# Fitting a minibinder to a VapC45 PIN like domain

A phenylalanine on one of the target's helices offers a ring that a binder can approach from several sides. The target is a VapC45 PIN like domain-containing protein from Flavobacteriaceae, and the binder has 63 residues. All structures here are computed, and each verdict on binding comes from assessing those models, with nothing measured.

Target sequence: MMKIYIDSNYPRPVLKILEDVHNLQKQKKYEIERWEDNEINENDLKDSIFLVVDFQKKGISIPIIKQSEEGYKTIVCRVMDEKIDRFEFAMTVLRVWPHIIEKSDSKDKLFSFNYGGKKLRGVKIKNE

Starting binder: MSEEEDRYLYDSFRSIKDFVARRPGLSAKEKHDLIVEYAERFAPYAKRGEMDRFLRLLEREDQ

The predicted pose of the binder on its target:
Amino acid sequence: MMKIYIDSNYPRPVLKILEDVHNLQKQKKYEIERWEDNEINENDLKDSIFLVVDFQKKGISIPIIKQSEEGYKTIVCRVMDEKIDRFEFAMTVLRVWPHIIEKSDSKDKLFSFNYGGKKLRGVKIKNE
Amino acid sequence: MSEEEDRYLYDSFRSIKDFVARRPGLSAKEKHDLIVEYAERFAPYAKRGEMDRFLRLLEREDQ
Repeated sequence: MMKIYIDSNYPRPVLKILEDVHNLQKQKKYEIERWEDNEINENDLKDSIFLVVDFQKKGISIPIIKQSEEGYKTIVCRVMDEKIDRFEFAMTVLRVWPHIIEKSDSKDKLFSFNYGGKKLRGVKIKNE
Repeated sequence: MSEEEDRYLYDSFRSIKDFVARRPGLSAKEKHDLIVEYAERFAPYAKRGEMDRFLRLLEREDQ
């Protein structure tokens, strides 16, 4: 079973909303978990999707890039706004959710979307 | 952010989800898209008690 780990920086009601809406889907079964538990199984980490938040305005934070380079599929909500509305946050994630699920089968390990947006984009990592 | 705002946020989305879920003949994708559409339209009704008014408007459209 594939797990989707949601960063503790996501508001708790957003997690609940996602669980409720996801449970209406019958084609693919995912277990959604909040990433507050320090005892995550490392084998689960490689088969899982990580839904994280980045507040850095220029580029994606290095720890997030490094996580994706270690093979952990990571999907980053990029927040460039000074103010976050929790309703808009929930809407953003709901708009993007079907795209997140589609990318579960992709070989790529790093994707991003913008708070307030609706598009999920691959992030190319250049090794020099 | 207050605990009351979080509860209202969740309850509002849950009500929209439940309204959509009882509709027959929709695929999972169609249900998801409709939940998003109705939630976008709910924003001006975001106060407590106005969810009932919003749902009644949706029921009229469903006729």

Two binder helices face that ring, the target's Phe87, and its neighbours. Each round makes changes to the binder and compares the result with the baseline, the best design so far.

## The first helix and the rim of Phe87

What do L9I and Y10G do to the first helix? The design ranks about level, and the baseline stays. Ile9 keeps leucine's contacts with the target's Pro13, Arg86 and Phe87. Gly10 gives up tyrosine's packing on the target's Lys16 and Asp20 and its hydrogen bond to Asp20, so these may be dispensable, or offset elsewhere.

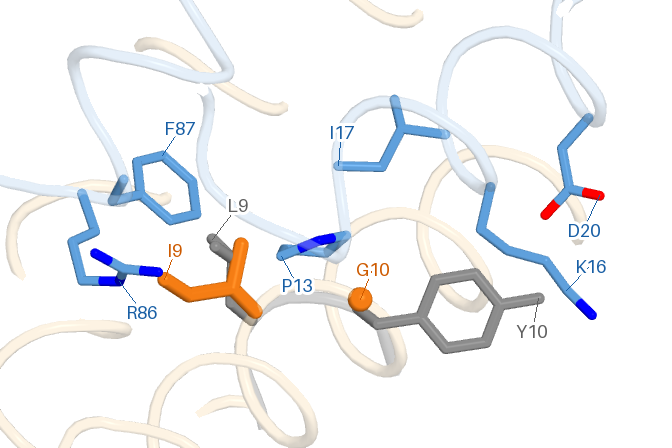
L9I and Y10G near the target's Pro13, Asp20 and Phe87, with old side chains gray, new ones orange and target residues blue. Throughout, dashed lines are the polar contacts of just the one model drawn; a bond that most other predictions lack is treated as absent in the text.

How does L9G fare alongside A43T? It ranks far worse, with no reliable placement on the target. Glycine removes the side chain that reached Pro13, Arg86 and Phe87, while threonine puts a polar branch where Ala43 met Phe87. Either could be responsible.

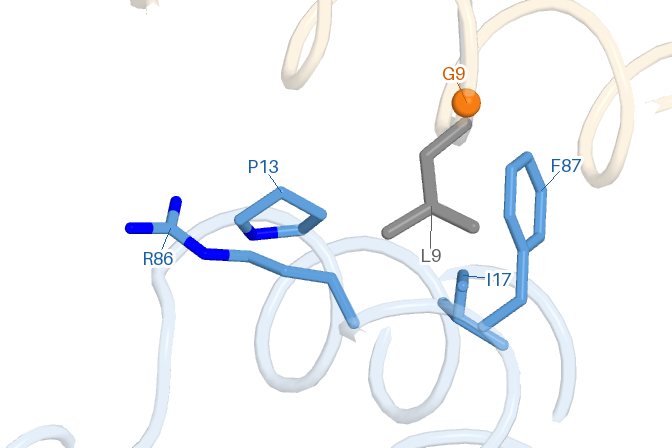
L9G beside the target's Pro13, Arg86 and Phe87.

## The second helix along Met91

Can the second helix take E40Y and F42I? The pair underperforms badly in silico, leaving the pose uncertain. Glu40 lay against the target's Met91 and formed a salt bridge with Arg95, which tyrosine cannot do. Isoleucine also removes the ring that met Phe87.

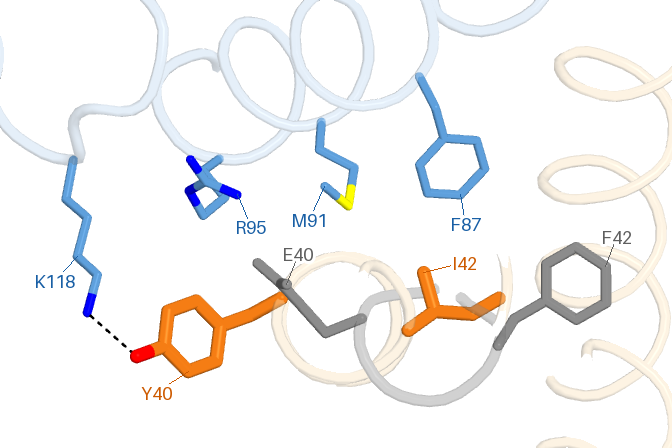
E40Y and F42I with the target's Phe87, Met91 and Arg95.

What about A39V with F42L? This ranks worse. Val39 still touches the target's Met91 and Leu42 still touches Phe87, so the contacts leave the drop unexplained. Valine's weak preference for helices or the missing ring might matter.

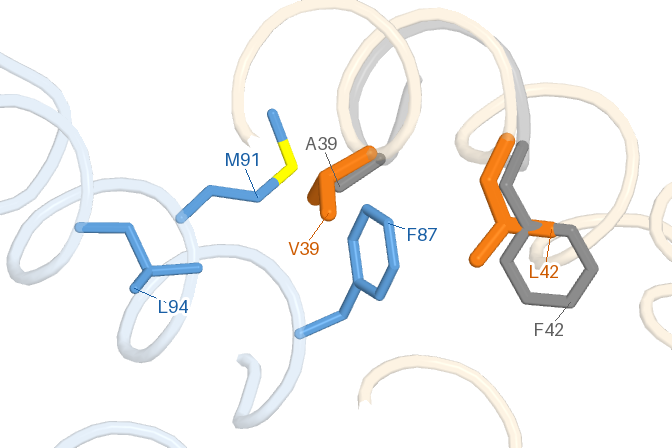
A39V and F42L near the target's Phe87 and Met91.

Where do V36M and F42Y lead? They outperform the baseline in silico, and both carry forward. Val36 reached only the target's Leu94, whereas the longer, flexible Met36 spans Met91, Leu94 and Arg95. Tyr42 keeps a ring against Phe87. Broader packing is a plausible reason, though neither change is tested alone.

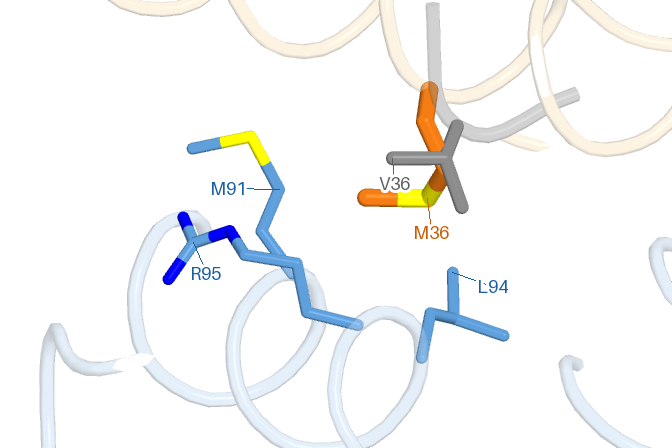
V36M against the target's Met91, Leu94 and Arg95.

## Both helices around the hydrophobic patch

Is there room for L9Y and M36H? The variant ranks far worse and has no dependable pose. Tyrosine may crowd leucine's place by the target's Pro13 and Phe87, and polar histidine may fit poorly where methionine lay along Met91 and Leu94.

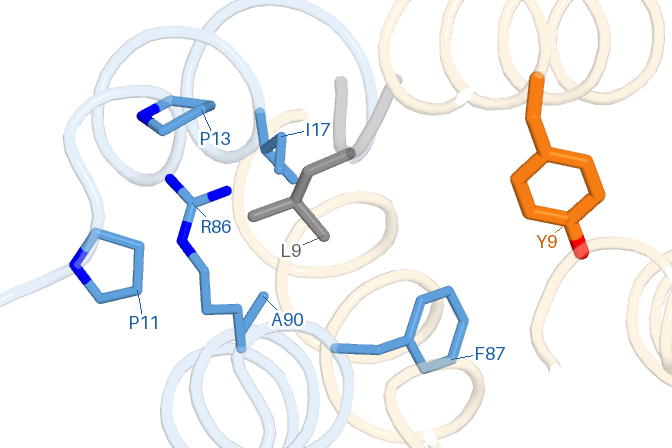
L9Y, laid onto the earlier design's pose, near the target's Pro13, Arg86 and Phe87.

What follows from E40I and A43K? The ranking falls far below the baseline, and the binder cannot be placed with confidence. Isoleucine removes an acid uncomfortably near the target's Glu88, but also forfeits the bridge to Arg95. Lysine brings length and charge where little Ala43 met Phe87.

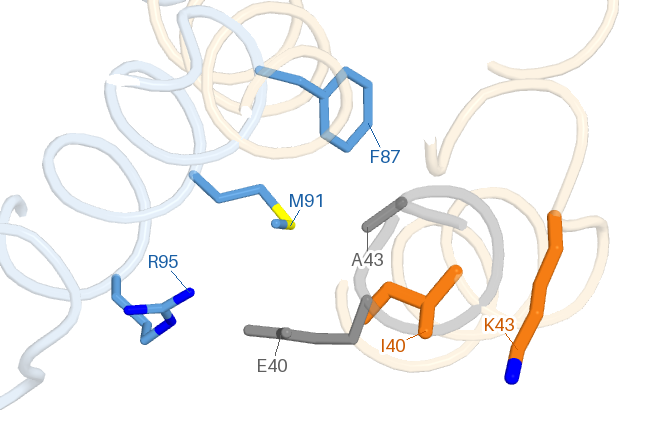
E40I and A43K, laid onto the earlier design's pose, with the target's Phe87, Met91 and Arg95.

How do Y8K and A39L compare? They rank better and join the baseline. Position 8 makes no lasting target contact with either residue. Leu39 meets the target's Phe87 and Met91, as alanine did, and may fill that space more fully, although an indirect benefit from Lys8 remains possible.

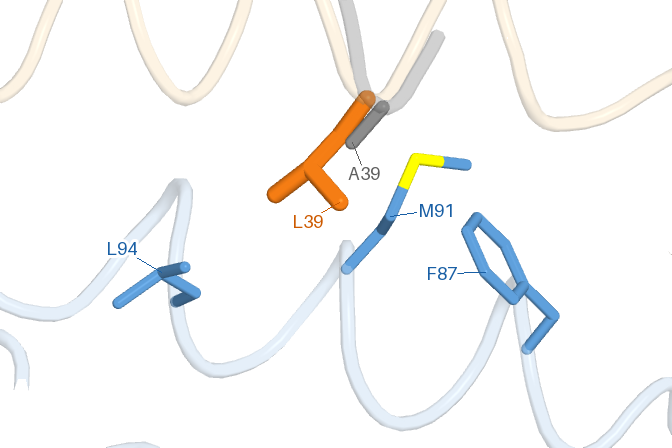
A39L beside the target's Phe87 and Met91.

## The edges of the interface

What happens with S12F in the first helix and S27L in the loop? The design underperforms by a wide margin in silico. Phe12 packs on the target's Phe87, which serine only grazed, but the binder's Phe13 and Tyr42 lose that ring, suggesting competition for it. Position 27 stays clear of the target.

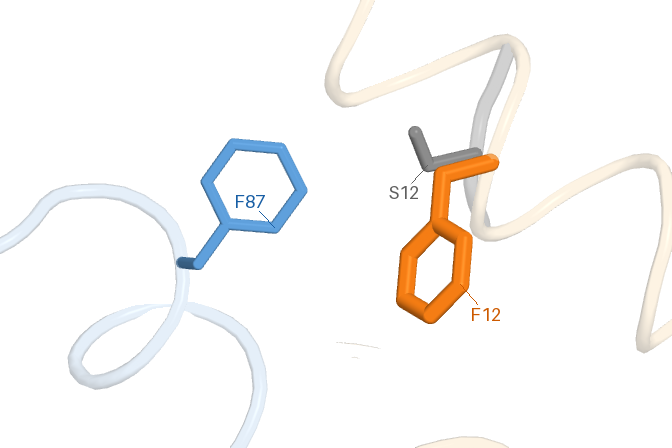
S12F next to the target's Phe87.

Do E5Q and A21V, at opposite ends of the first helix, matter? Together they rank far worse. Gln5 loses glutamate's faint touch on the target's Arg86, and the binder's Val21 loses alanine's packing on Leu24. The pose shifts, perhaps because that close approach needs a small residue.

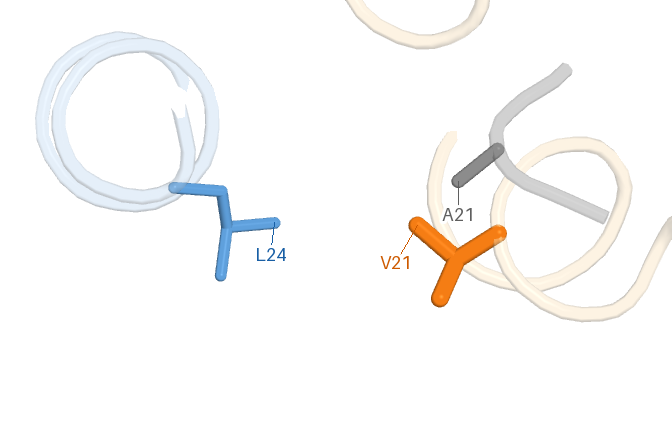
A21V near the target's Leu24.

## The binder's face toward Pro13 and Arg86

How does the first helix respond to L9F and R14E? It yields a far worse ranking and no trustworthy pose. Like tyrosine, phenylalanine may be too bulky for leucine's niche by the target's Pro13, Arg86 and Phe87. Glu14 also puts an acid where arginine brushed the target's acidic Asp20.

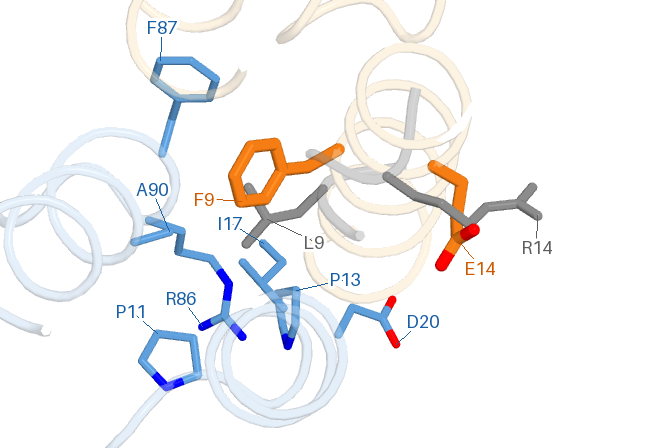
L9F and R14E near the target's Pro13, Asp20, Arg86 and Phe87.

What of the smaller side chains in L9T and L39V? They underperform in silico. Thr9 holds the target's Pro13 and Arg86 but no longer reaches Phe87. Val39 retains Phe87 and Met91 with less bulk. Thinner coverage of the ring could explain the decline.

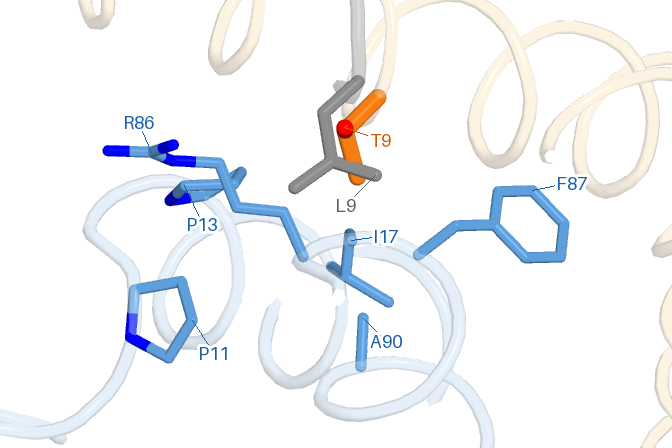
L9T among the target's Pro13, Arg86 and Phe87.

What if the charges are preserved, as in D6E and K31R? The result ranks far worse. Glu6 loses aspartate's packing on the target's Pro13 and its salt bridge with Arg86. Arg31 meets Gln25, where lysine skimmed Leu24. The binder moves and Leu9 loses its partners, so side-chain length may matter as much as charge.

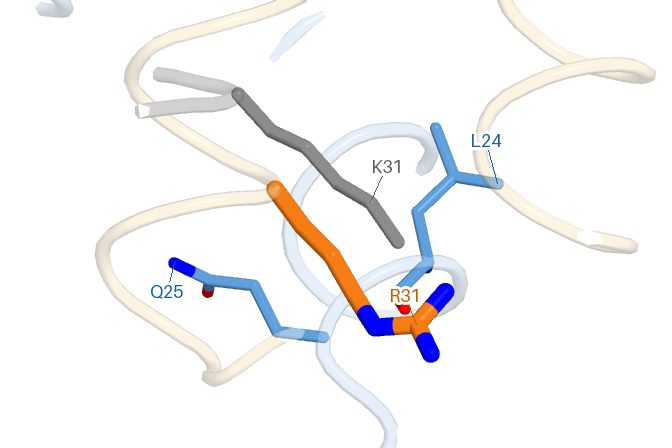
K31R by the target's Leu24 and Gln25.

## The groove between the target's helices

How do F13M and K31F fare? They fall far behind in the ranking. The binder's Phe13 spanned the target's Ile17, Phe87, Ala90, Met91 and Leu94; methionine keeps only Ile17 and Ala90. Phe31 gains packing on the target's Val21, Leu24 and Gln25, apparently without compensating.

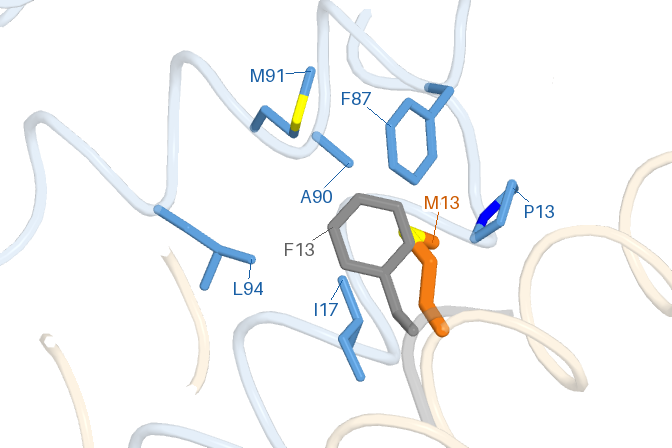
F13M among the target's Ile17, Phe87, Ala90, Met91 and Leu94.

Can F13T and A43W move a ring from one helix to the other? The swap underperforms severely in silico. Thr13 touches only the target's Ile17. Trp43 adds Ala90 to alanine's contacts with Phe87 and Met91, while the binder's Tyr10 loses Ile17 and Asp20. A ring elsewhere seems a poor substitute for Phe13.

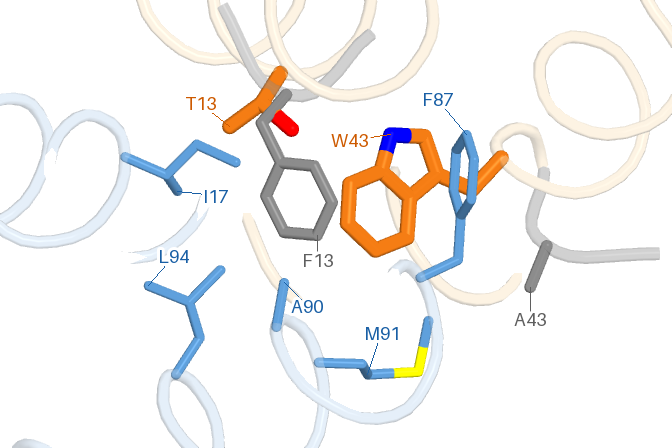
F13T and A43W with the target's Ile17, Phe87, Ala90 and Met91.

## The surface around Leu94

What comes of I35F with M36K? The pair ranks far worse. Phe35 packs on the target's Val21, which isoleucine merely brushed, but Lys36 keeps only Leu94, losing Met91 and Arg95. The pose shifts, and repulsion between lysine and Arg95 may contribute.

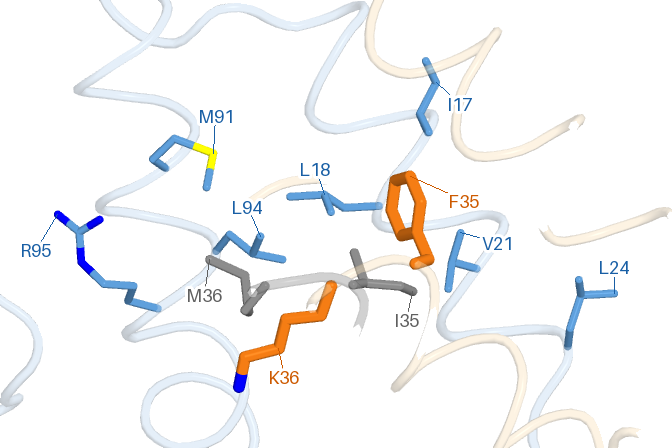
M36K and I35F near the target's Val21, Met91, Leu94 and Arg95.

And D6M with M36I? This ranks far worse too. Met6 loses the target's Pro13 and cannot form the Arg86 salt bridge. Branched Ile36 reaches only Leu94, as valine did. The binder slides, taking Leu9 away from Pro13, Arg86 and Phe87.

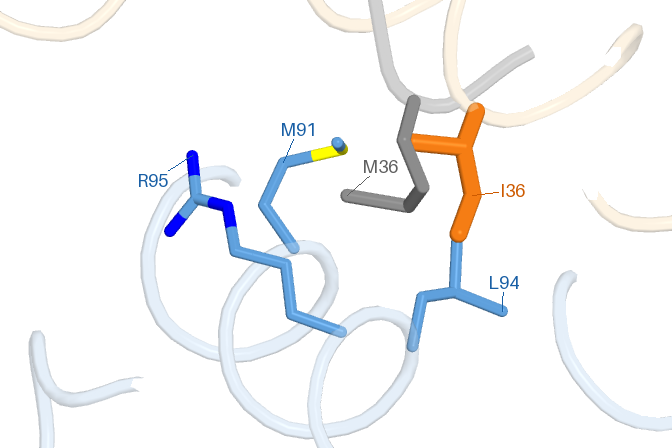
M36I beside the target's Met91, Leu94 and Arg95.

What do E5K and I35W bring? They underperform heavily in silico. Lys5 loses glutamate's light contact with the target's Arg86 and carries the same charge as that arginine. Trp35 packs on the target's Ile17, Val21, Leu24 and Leu94, far more than isoleucine did, so the contacts offer no clear explanation.

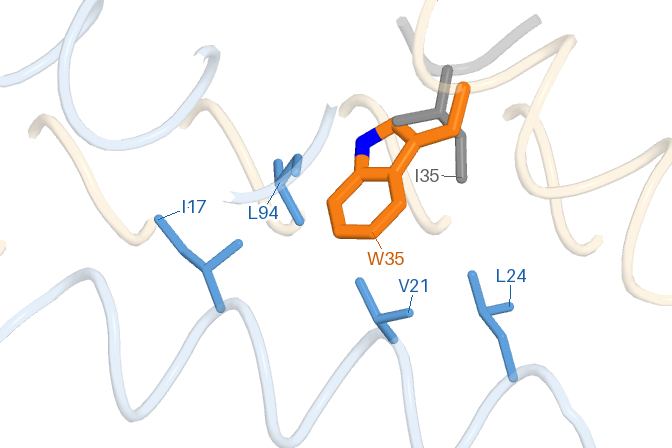
I35W among the target's Ile17, Val21, Leu24 and Leu94.

## The whole interface

The best design carries Y8K, V36M, A39L and F42Y. It ranks far better than the start, and its interface is predicted with confidence.

Final binder: MSEEEDRKLYDSFRSIKDFVARRPGLSAKEKHDLIMEYLERYAPYAKRGEMDRFLRLLEREDQ

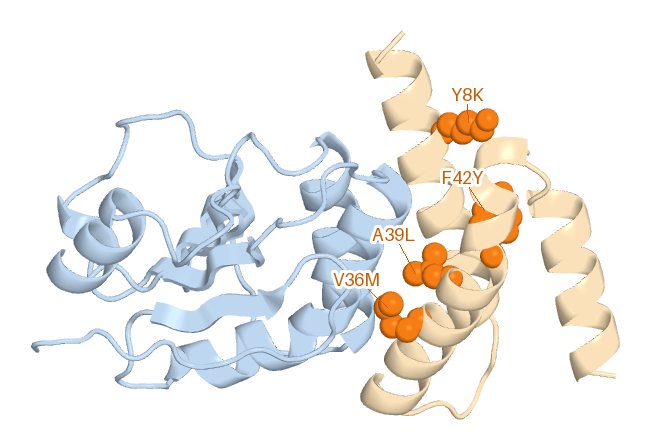
The final complex, with the target pale blue, the binder pale orange and side chains that differ from the start as orange spheres.

The predictions favor a fitted hydrophobic surface over the target's Phe87, Met91 and Leu94, bearing in mind that every change comes paired with another. On the binder, that means phenylalanine at 13, leucine or perhaps isoleucine at 9, methionine at 36, leucine at 39, an aromatic ring at 42 and alanine at 43. At the edges, they favor Asp6 and Glu40 opposite the target's Arg86 and Arg95, and a small residue at binder position 21. Tyr10 appears more negotiable.

The models argue against removing those acids, shrinking position 13, putting glycine or a ring at 9, or placing a polar residue at 36. Extra bulk at 12, 31, 35 or 43 also appears only in designs that rank worse, even when it adds contacts.